# Substitutions in a minibinder against Immunity protein 50

The target is Immunity protein 50 from Enterobacterales.

Target sequence: MKPWTDYLVNSKYIDSIYHKDKPSLHNVDIHEVIFHRDGPKISIRMNLNEFPVSPPPKWVEQKFNTVQIILTFVDIYDVSMSGWVDTNYIANLTIEKSNEKVCLNVRSANLNLGIKASFIDIESITAYMRK

Starting binder sequence: MTRRERRILRFFRDYRREGFEKQVAAREAGLPDYVDPETGQERYNVRGDMTEAEFLEYLREQAAVILRQLAQ

Predicted structure:
Amino acid sequence: MKPWTDYLVNSKYIDSIYHKDKPSLHNVDIHEVIFHRDGPKISIRMNLNEFPVSPPPKWVEQKFNTVQIILTFVDIYDVSMSGWVDTNYIANLTIEKSNEKVCLNVRSANLNLGIKASFIDIESITAYMRK
Amino acid sequence: MTRRERRILRFFRDYRREGFEKQVAAREAGLPDYVDPETGQERYNVRGDMTEAEFLEYLREQAAVILRQLAQ
Repeated sequence: MKPWTDYLVNSKYIDSIYHKDKPSLHNVDIHEVIFHRDGPKISIRMNLNEFPVSPPPKWVEQKFNTVQIILTFVDIYDVSMSGWVDTNYIANLTIEKSNEKVCLNVRSANLNLGIKASFIDIESITAYMRK
Repeated sequence: MTRRERRILRFFRDYRREGFEKQVAAREAGLPDYVDPETGQERYNVRGDMTEAEFLEYLREQAAVILRQLAQ
């Protein structure tokens, strides 16, 4: 099975941080889902469950322990969402390619989110200290 | 080039430029790339040190990748 990062428009930024040890999308902590008419795009802000083995020096200096990404789907063909009713969205994400489209499925205790799009991109990668 | 291809390329150009301009402004002001409005924590983006010339070349490369993907 291919790593989900292979489907990105550009994997260089996530690869420069995680190298061979690609982060999983298992038990990620979803903070925000934003629907944008322009694109159209849907952006998901989430904390990854894995910190890189060889992090950027600035992150070591700042003693950061958490990586947050914004994962963005562009040129949306379909979206379904239910269960945005709580404040705890620990979720498992699966990303697959079918018929030239990327398909996201998000499963958590309450949230069910499905996205079908032409492109998947990492809009941002940041780090911070979570207590 | 089709109408859909133009729309998608224009979107990616604008989307990438907005991110780049925010990073340049923060760098010139000596500020972090982002401050989380809820926690006040400073955050640093990996891409924060790209020059404008490097960014423009990156945009050209990205446009080619996107067009190839759309052409199947």

All structures and outcomes here are computed rather than measured, with each effect judged by comparing predicted interfaces.

## Trial 1: glutamine 41 to isoleucine, leucine 70 to glycine

Are these binder substitutions likely to reinforce the interaction?

Result: No, they likely undermine it, and the starting design remains the running best. Binder Gln41, in strand 2, rests on target Tyr128 and hydrogen-bonds to the Met129 backbone, while binder Leu70, in helix 2, covers target Phe119. The variant cannot be placed reliably, so neither substitution can be singled out.

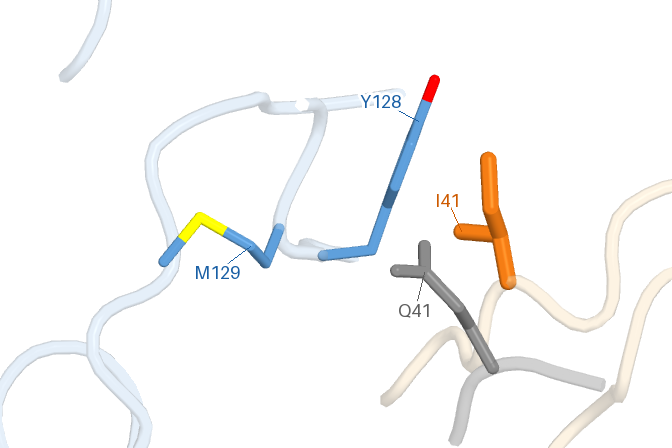
Glutamine 41 to isoleucine, with the old side chain gray, the new one orange, and target Tyr128 and Met129 blue. Here and below, any dashes link polar atoms that lie close in one sampled model; the text follows the consensus of the predictions, so the two can differ.

## Trial 2: arginine 4 to glutamate, leucine 70 to arginine

How would you characterise this pair's predicted binding outcome?

Result: Impaired binding is predicted, and both are discarded. Binder Arg4, in helix 1, forms a salt bridge with target Asp75 and hydrogen bonds with Tyr77 and Ser118. Glutamate might repel that aspartate, and arginine may suit target Phe119 less than leucine does, but no dependable structure shows either effect.

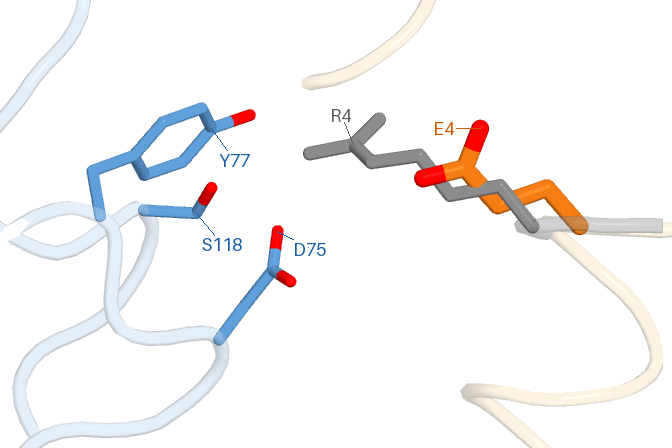
Arginine 4 to glutamate, overlaid on the earlier design's pose, with target Asp75, Tyr77 and Ser118.

## Trial 3: glycine 19 to arginine, arginine 43 to lysine

Is this pair bad news for predicted binding?

Result: No, predicted binding rises, giving a new running best. In helix 1, Arg19 reaches target Glu123 and hydrogen-bonds to Ser124, where glycine had no lasting contact. In strand 2, binder Lys43 keeps the hydrogen bond to target Gln68 and adds packing there, though it still lies near the target's positive Arg45. Either substitution could explain the gain.

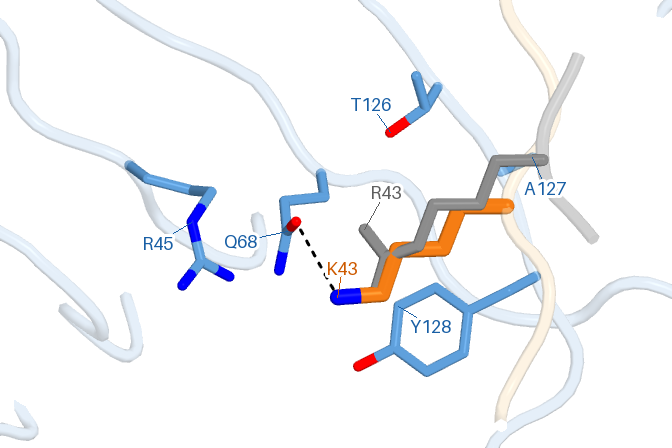
Arginine 43 to lysine, with target Arg45, Gln68, Thr126 and Tyr128.

## Trial 4: arginine 4 to lysine, arginine 47 to valine

Is the interaction likely to be reinforced by these substitutions?

Result: No, it is likely left much as it is, and neither is kept. Binder Lys4 holds target Asp75 and Tyr77 but loses Ser118. The binder's loop residue Val47 still touches target Tyr13 and adds Ile17, so gains and losses may cancel.

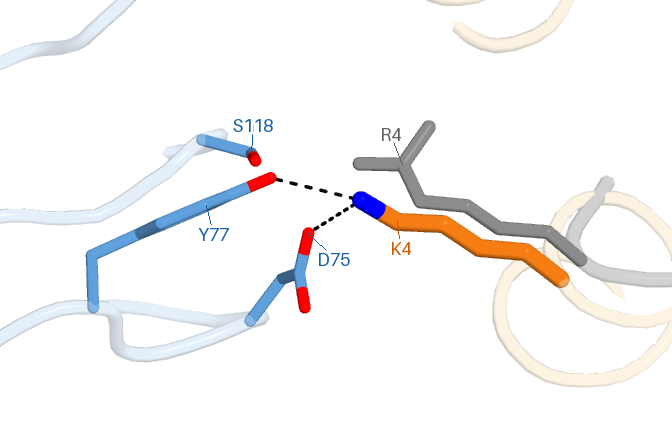
Arginine 4 to lysine, with target Asp75, Tyr77 and Ser118.

## Trial 5: asparagine 45 to glutamate

What binding outcome is expected from this strand 2 substitution?

Result: Improved binding is expected, and Glu45 joins the running best. Asparagine only grazes target Ser124, Ile125 and Thr126. Glutamate, probably through its longer reach, packs against Ser124 and Thr126 and hydrogen-bonds to Ser124 and the Ile125 backbone.

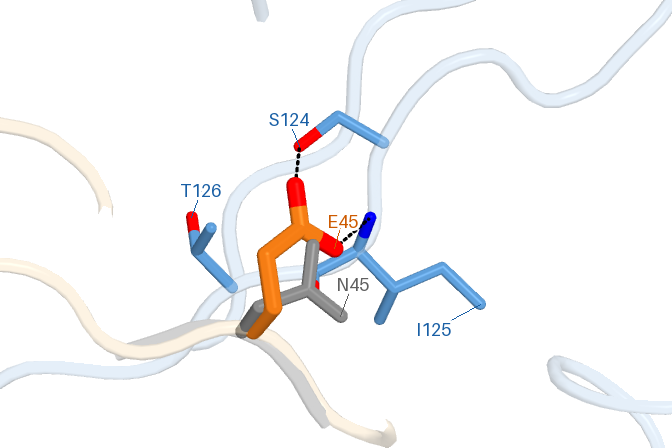
Asparagine 45 to glutamate, with target Ser124, Ile125 and Thr126.

## Trial 6: isoleucine 8 to lysine, valine 65 to serine

Do these helix substitutions spell trouble for predicted binding?

Result: Yes, predicted binding suffers greatly, and both are dropped. Binder Lys8 still lies against target Asp75 and Phe119 and gains a salt bridge to Asp75, but binder Arg7 loses its own, suggesting competition. Binder Ser65 hardly reaches target Val9, where valine supplied nonpolar packing.

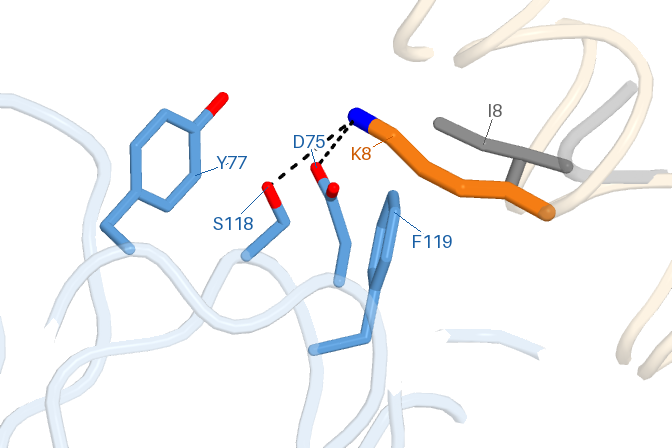
Isoleucine 8 to lysine, with target Asp75 and Phe119.

## Trial 7: glutamine 62 to lysine

Is this helix 2 substitution likely to reinforce the interaction?

Result: No, it likely undermines it severely, so Gln62 stays. Lysine remains against target Val9 and replaces a hydrogen bond to Asp121 with a salt bridge. However, binder Phe11 loses target Asp38 and Gly39, and binder Phe12 loses target Val9. Accommodating the charge may unsettle helix 1.

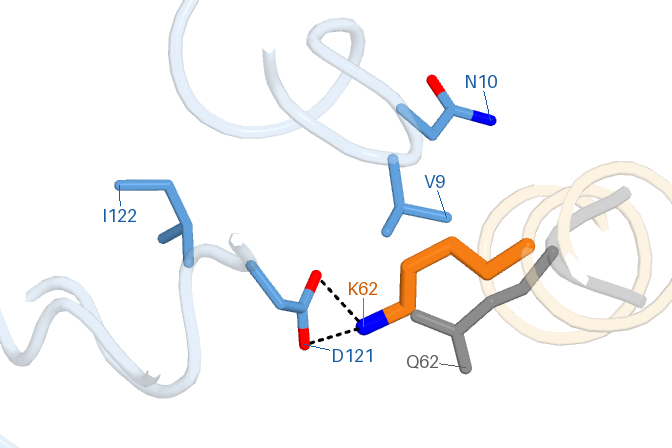
Glutamine 62 to lysine, with target Val9 and Asp121.

## Trial 8: glutamate 45 to tyrosine, glutamate 61 to isoleucine

How would you characterise predicted binding after these substitutions?

Result: Greatly impaired binding is predicted, and neither is kept. The pair removes binder Glu45, which bonds to target Ser124 and Ile125, and helix 2's Glu61, which hydrogen-bonds to target Asn10 and pairs with Lys12. Losing these polar links may be responsible, though the variant has no trustworthy placement.

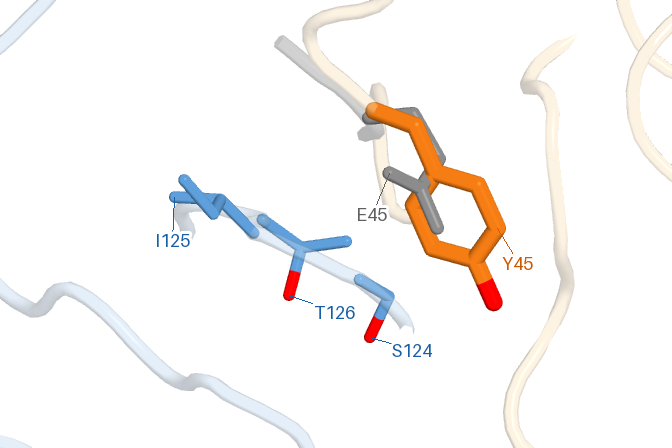
Glutamate 45 to tyrosine, with target Ser124, Ile125 and Thr126.

## Trial 9: isoleucine 66 to tryptophan

Is this helix 2 substitution bad news for modelled binding?

Result: Yes, modelled binding falls sharply, so Ile66 stays. Isoleucine fits against target Val9 and Phe119. Tryptophan may be too bulky for that nonpolar patch, but how this variant sits is uncertain.

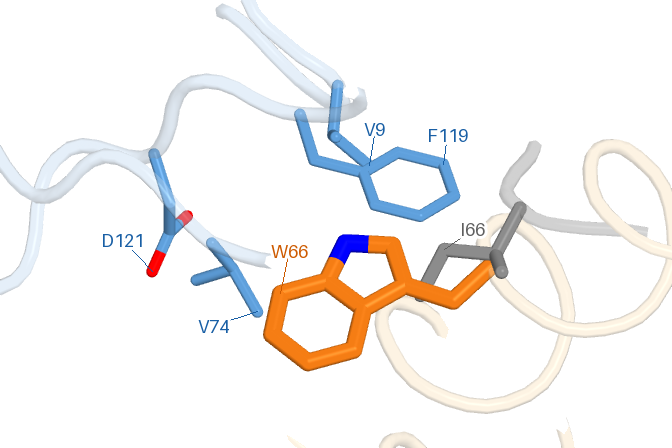
Isoleucine 66 to tryptophan, with target Val9 and Phe119.

## Trial 10: tyrosine 44 to tryptophan

Is the interaction likely to be strengthened by this strand 2 substitution?

Result: No, it likely stays about the same, and Tyr44 is retained. Both rings lean on target Phe64, and both residues make a backbone-to-backbone hydrogen bond with target Ala127, so the larger ring appears to add little.

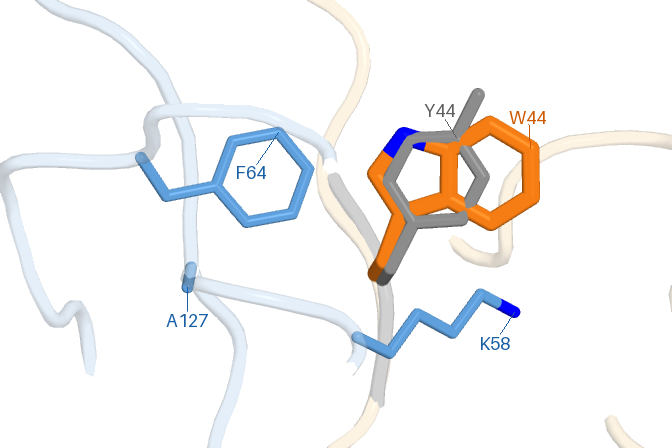
Tyrosine 44 to tryptophan, with target Phe64 and Ala127.

## Trial 11: glutamine 41 to glutamate

What is the predicted binding outcome of this strand 2 substitution?

Result: Improved binding is predicted, and Glu41 enters the running best. It keeps target Tyr128, gives up the Met129 backbone bond and now touches Arg130. That positive neighbour may favor an acid, although no salt bridge appears.

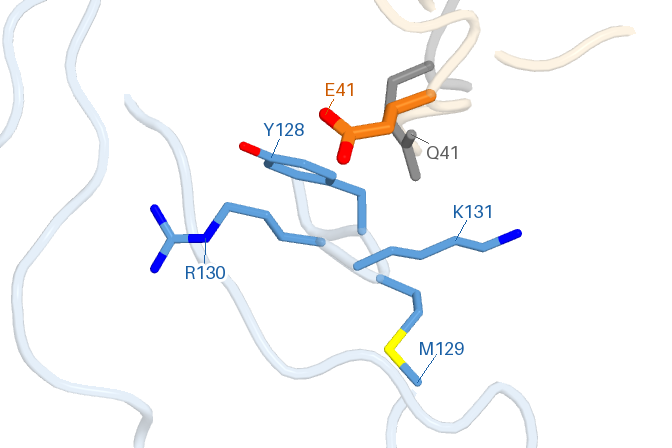
Glutamine 41 to glutamate, with target Tyr128, Met129 and Arg130.

## Trial 12: phenylalanine 11 to valine

Does this helix 1 substitution spell trouble for predicted binding?

Result: No, predicted binding rises, and Val11 is carried forward. It keeps target Asp38 and Gly39 while releasing Lys41 and Val74. Binder Arg10 gains a salt bridge to target Asp38, and binder Tyr15 settles against target Lys41, so the smaller side chain may make room for its neighbours.

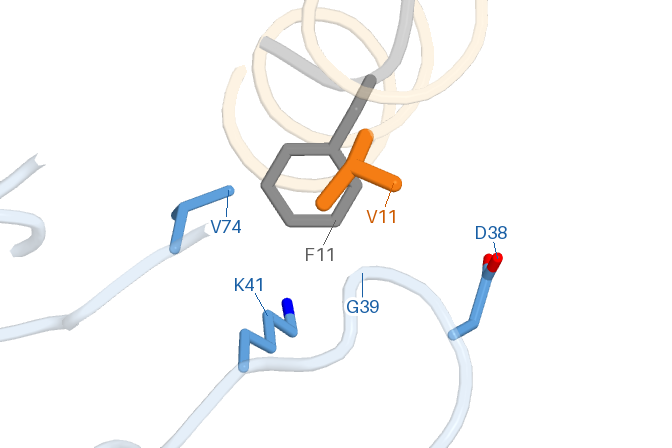
Phenylalanine 11 to valine, with target Asp38, Gly39, Lys41 and Val74.

## Trial 13: arginine 7 to valine, glutamate 42 to arginine

Is this pair likely to reinforce the interaction?

Result: No, it likely weakens it greatly, and the running best stands. In helix 1, Val7 touches target Gly39 but lacks arginine's hydrogen bond to that backbone and its salt bridge to Asp75. Binder position 42, in strand 2, only brushes target Ala127 and Tyr128 either way. The contacts point toward losing Arg7, but that substitution is not tested alone.

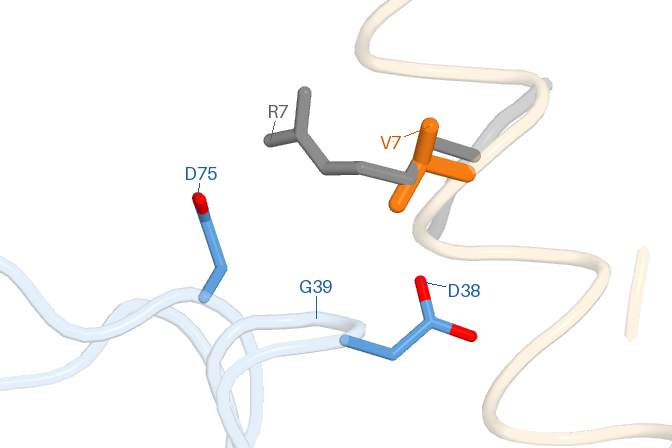
Arginine 7 to valine, with target Gly39 and Asp75.

## Trial 14: arginine 47 to phenylalanine

How would you characterise predicted binding after this loop substitution?

Result: Impaired binding is predicted, and the running best is unchanged. Binder Phe47 keeps target Tyr13 and adds Ser124, while binder Glu41 loses target Arg130. These contacts do not clearly explain the decline.

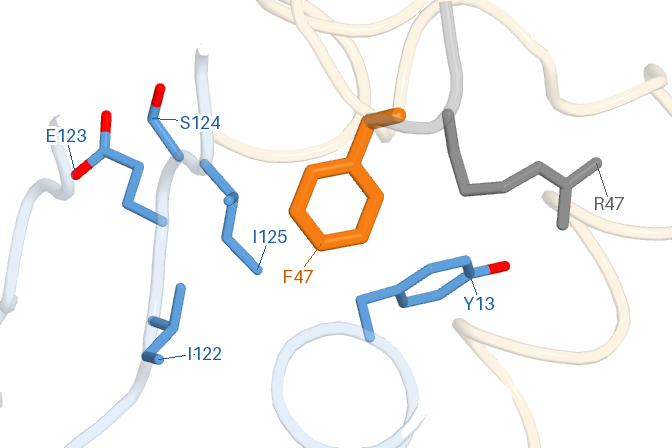
Arginine 47 to phenylalanine, with target Tyr13 and Ser124.

## Trial 15: lysine 43 to tryptophan

Is this strand 2 substitution bad news for predicted binding?

Result: Yes, predicted binding suffers, so Lys43 stays. Tryptophan spreads onto target Asn47, Thr66, Val67 and Ala127 but forfeits the Gln68 hydrogen bond, and binder Glu41 loses target Arg130 and Lys131. Broader packing apparently does not repay those losses.

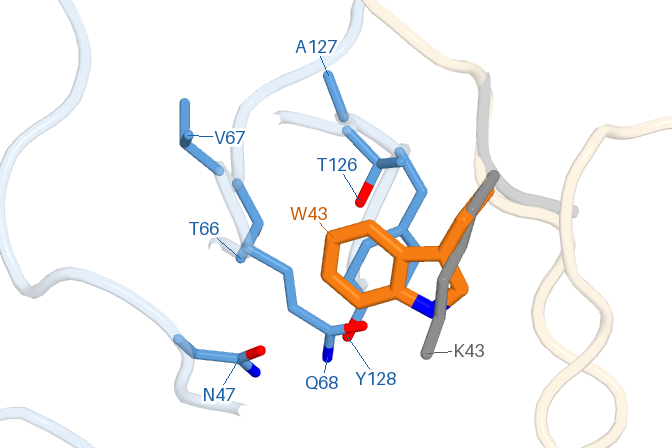
Lysine 43 to tryptophan, with target Asn47, Thr66, Val67, Gln68 and Ala127.

## Trial 16: arginine 16 to histidine, arginine 47 to phenylalanine

Is the interaction likely to be reinforced by this pair?

Result: Yes, it is likely reinforced, and both join the running best. In helix 1, His16 hydrogen-bonds to target Asp121 in place of arginine's salt bridge and releases Ile122 and Glu123. Binder Phe47 now lies against target Glu123, Ser124 and Ile125 as well as Tyr13. Since Phe47 alone is unfavorable, the shorter histidine may free space for the ring, though histidine alone is untested.

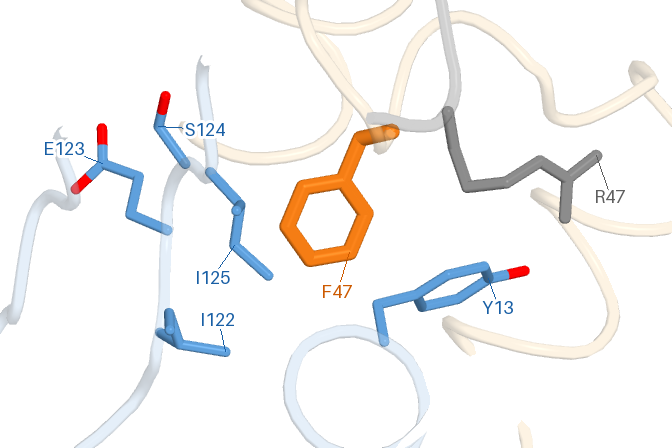
Arginine 47 to phenylalanine, with target Tyr13, Glu123, Ser124 and Ile125.

## Trial 17: methionine 50 to leucine, glutamine 69 to glutamate

What binding outcome is expected from these substitutions?

Result: Essentially unchanged binding is expected, and neither is kept. The binder's loop residue Leu50 touches target Tyr13 as methionine does. In helix 2, Glu69 trades hydrogen bonds with the target backbone for a salt bridge to target Lys97, perhaps offset by repulsion from target Glu100.

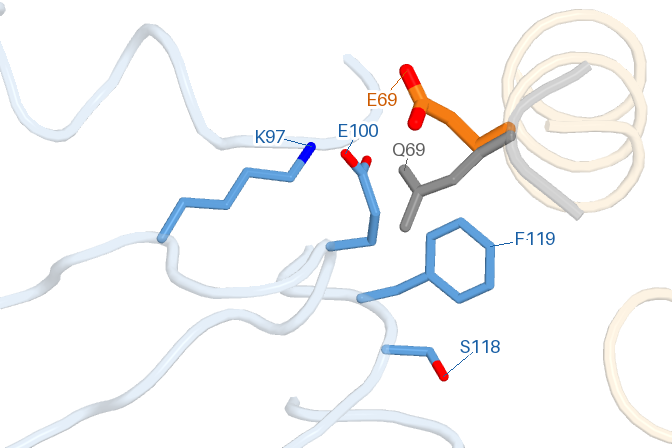
Glutamine 69 to glutamate, with target Lys97, Glu100, Ser118 and Phe119.

## What this target wants from a binder

The overall best design comes from trial 16 and is predicted to bind far better than the start.

Final binder sequence: MTRRERRILRVFRDYHRERFEKQVAAREAGLPDYVDPETGEEKYEVFGDMTEAEFLEYLREQAAVILRQLAQ

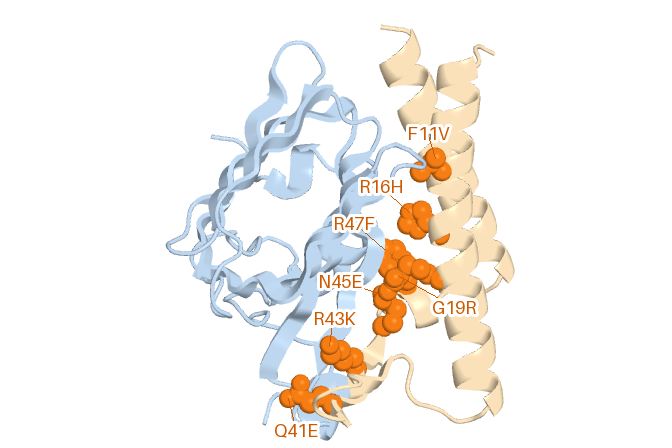
The final complex, with the target pale blue, the binder pale orange and side chains that differ from the start as orange spheres.

The predictions favor nonpolar packing around target Val9 and Phe119, supplied by binder Ile8, Phe12, Val65, Ile66 and Leu70. Alongside it, they favor positive side chains on helix 1, with arginines 4, 7, 10 and 19 facing target Asp75, Gly39, Asp38 and Glu123, respectively. Target Asp121 takes hydrogen bonds from binder Tyr15, His16 and Gln62.

Along target residues 124 to 131, the favored binder has glutamates at 41 and 45, a hydrogen-bonding lysine at 43 and backbone pairing through 44 and 46, with either tyrosine or tryptophan tolerated at 44. Compact valine is preferred to phenylalanine at binder position 11, and Phe47 is favored only together with His16.

The predictions argue against tryptophan at binder positions 43 and 66 and lysine at 62. Less certainly, because the substitutions come in pairs, they discourage removing the positive charge at 4 or 7, replacing glutamates 45 and 61, or making the nonpolar patch polar. An added salt bridge or wider contact is best weighed against what its neighbours lose.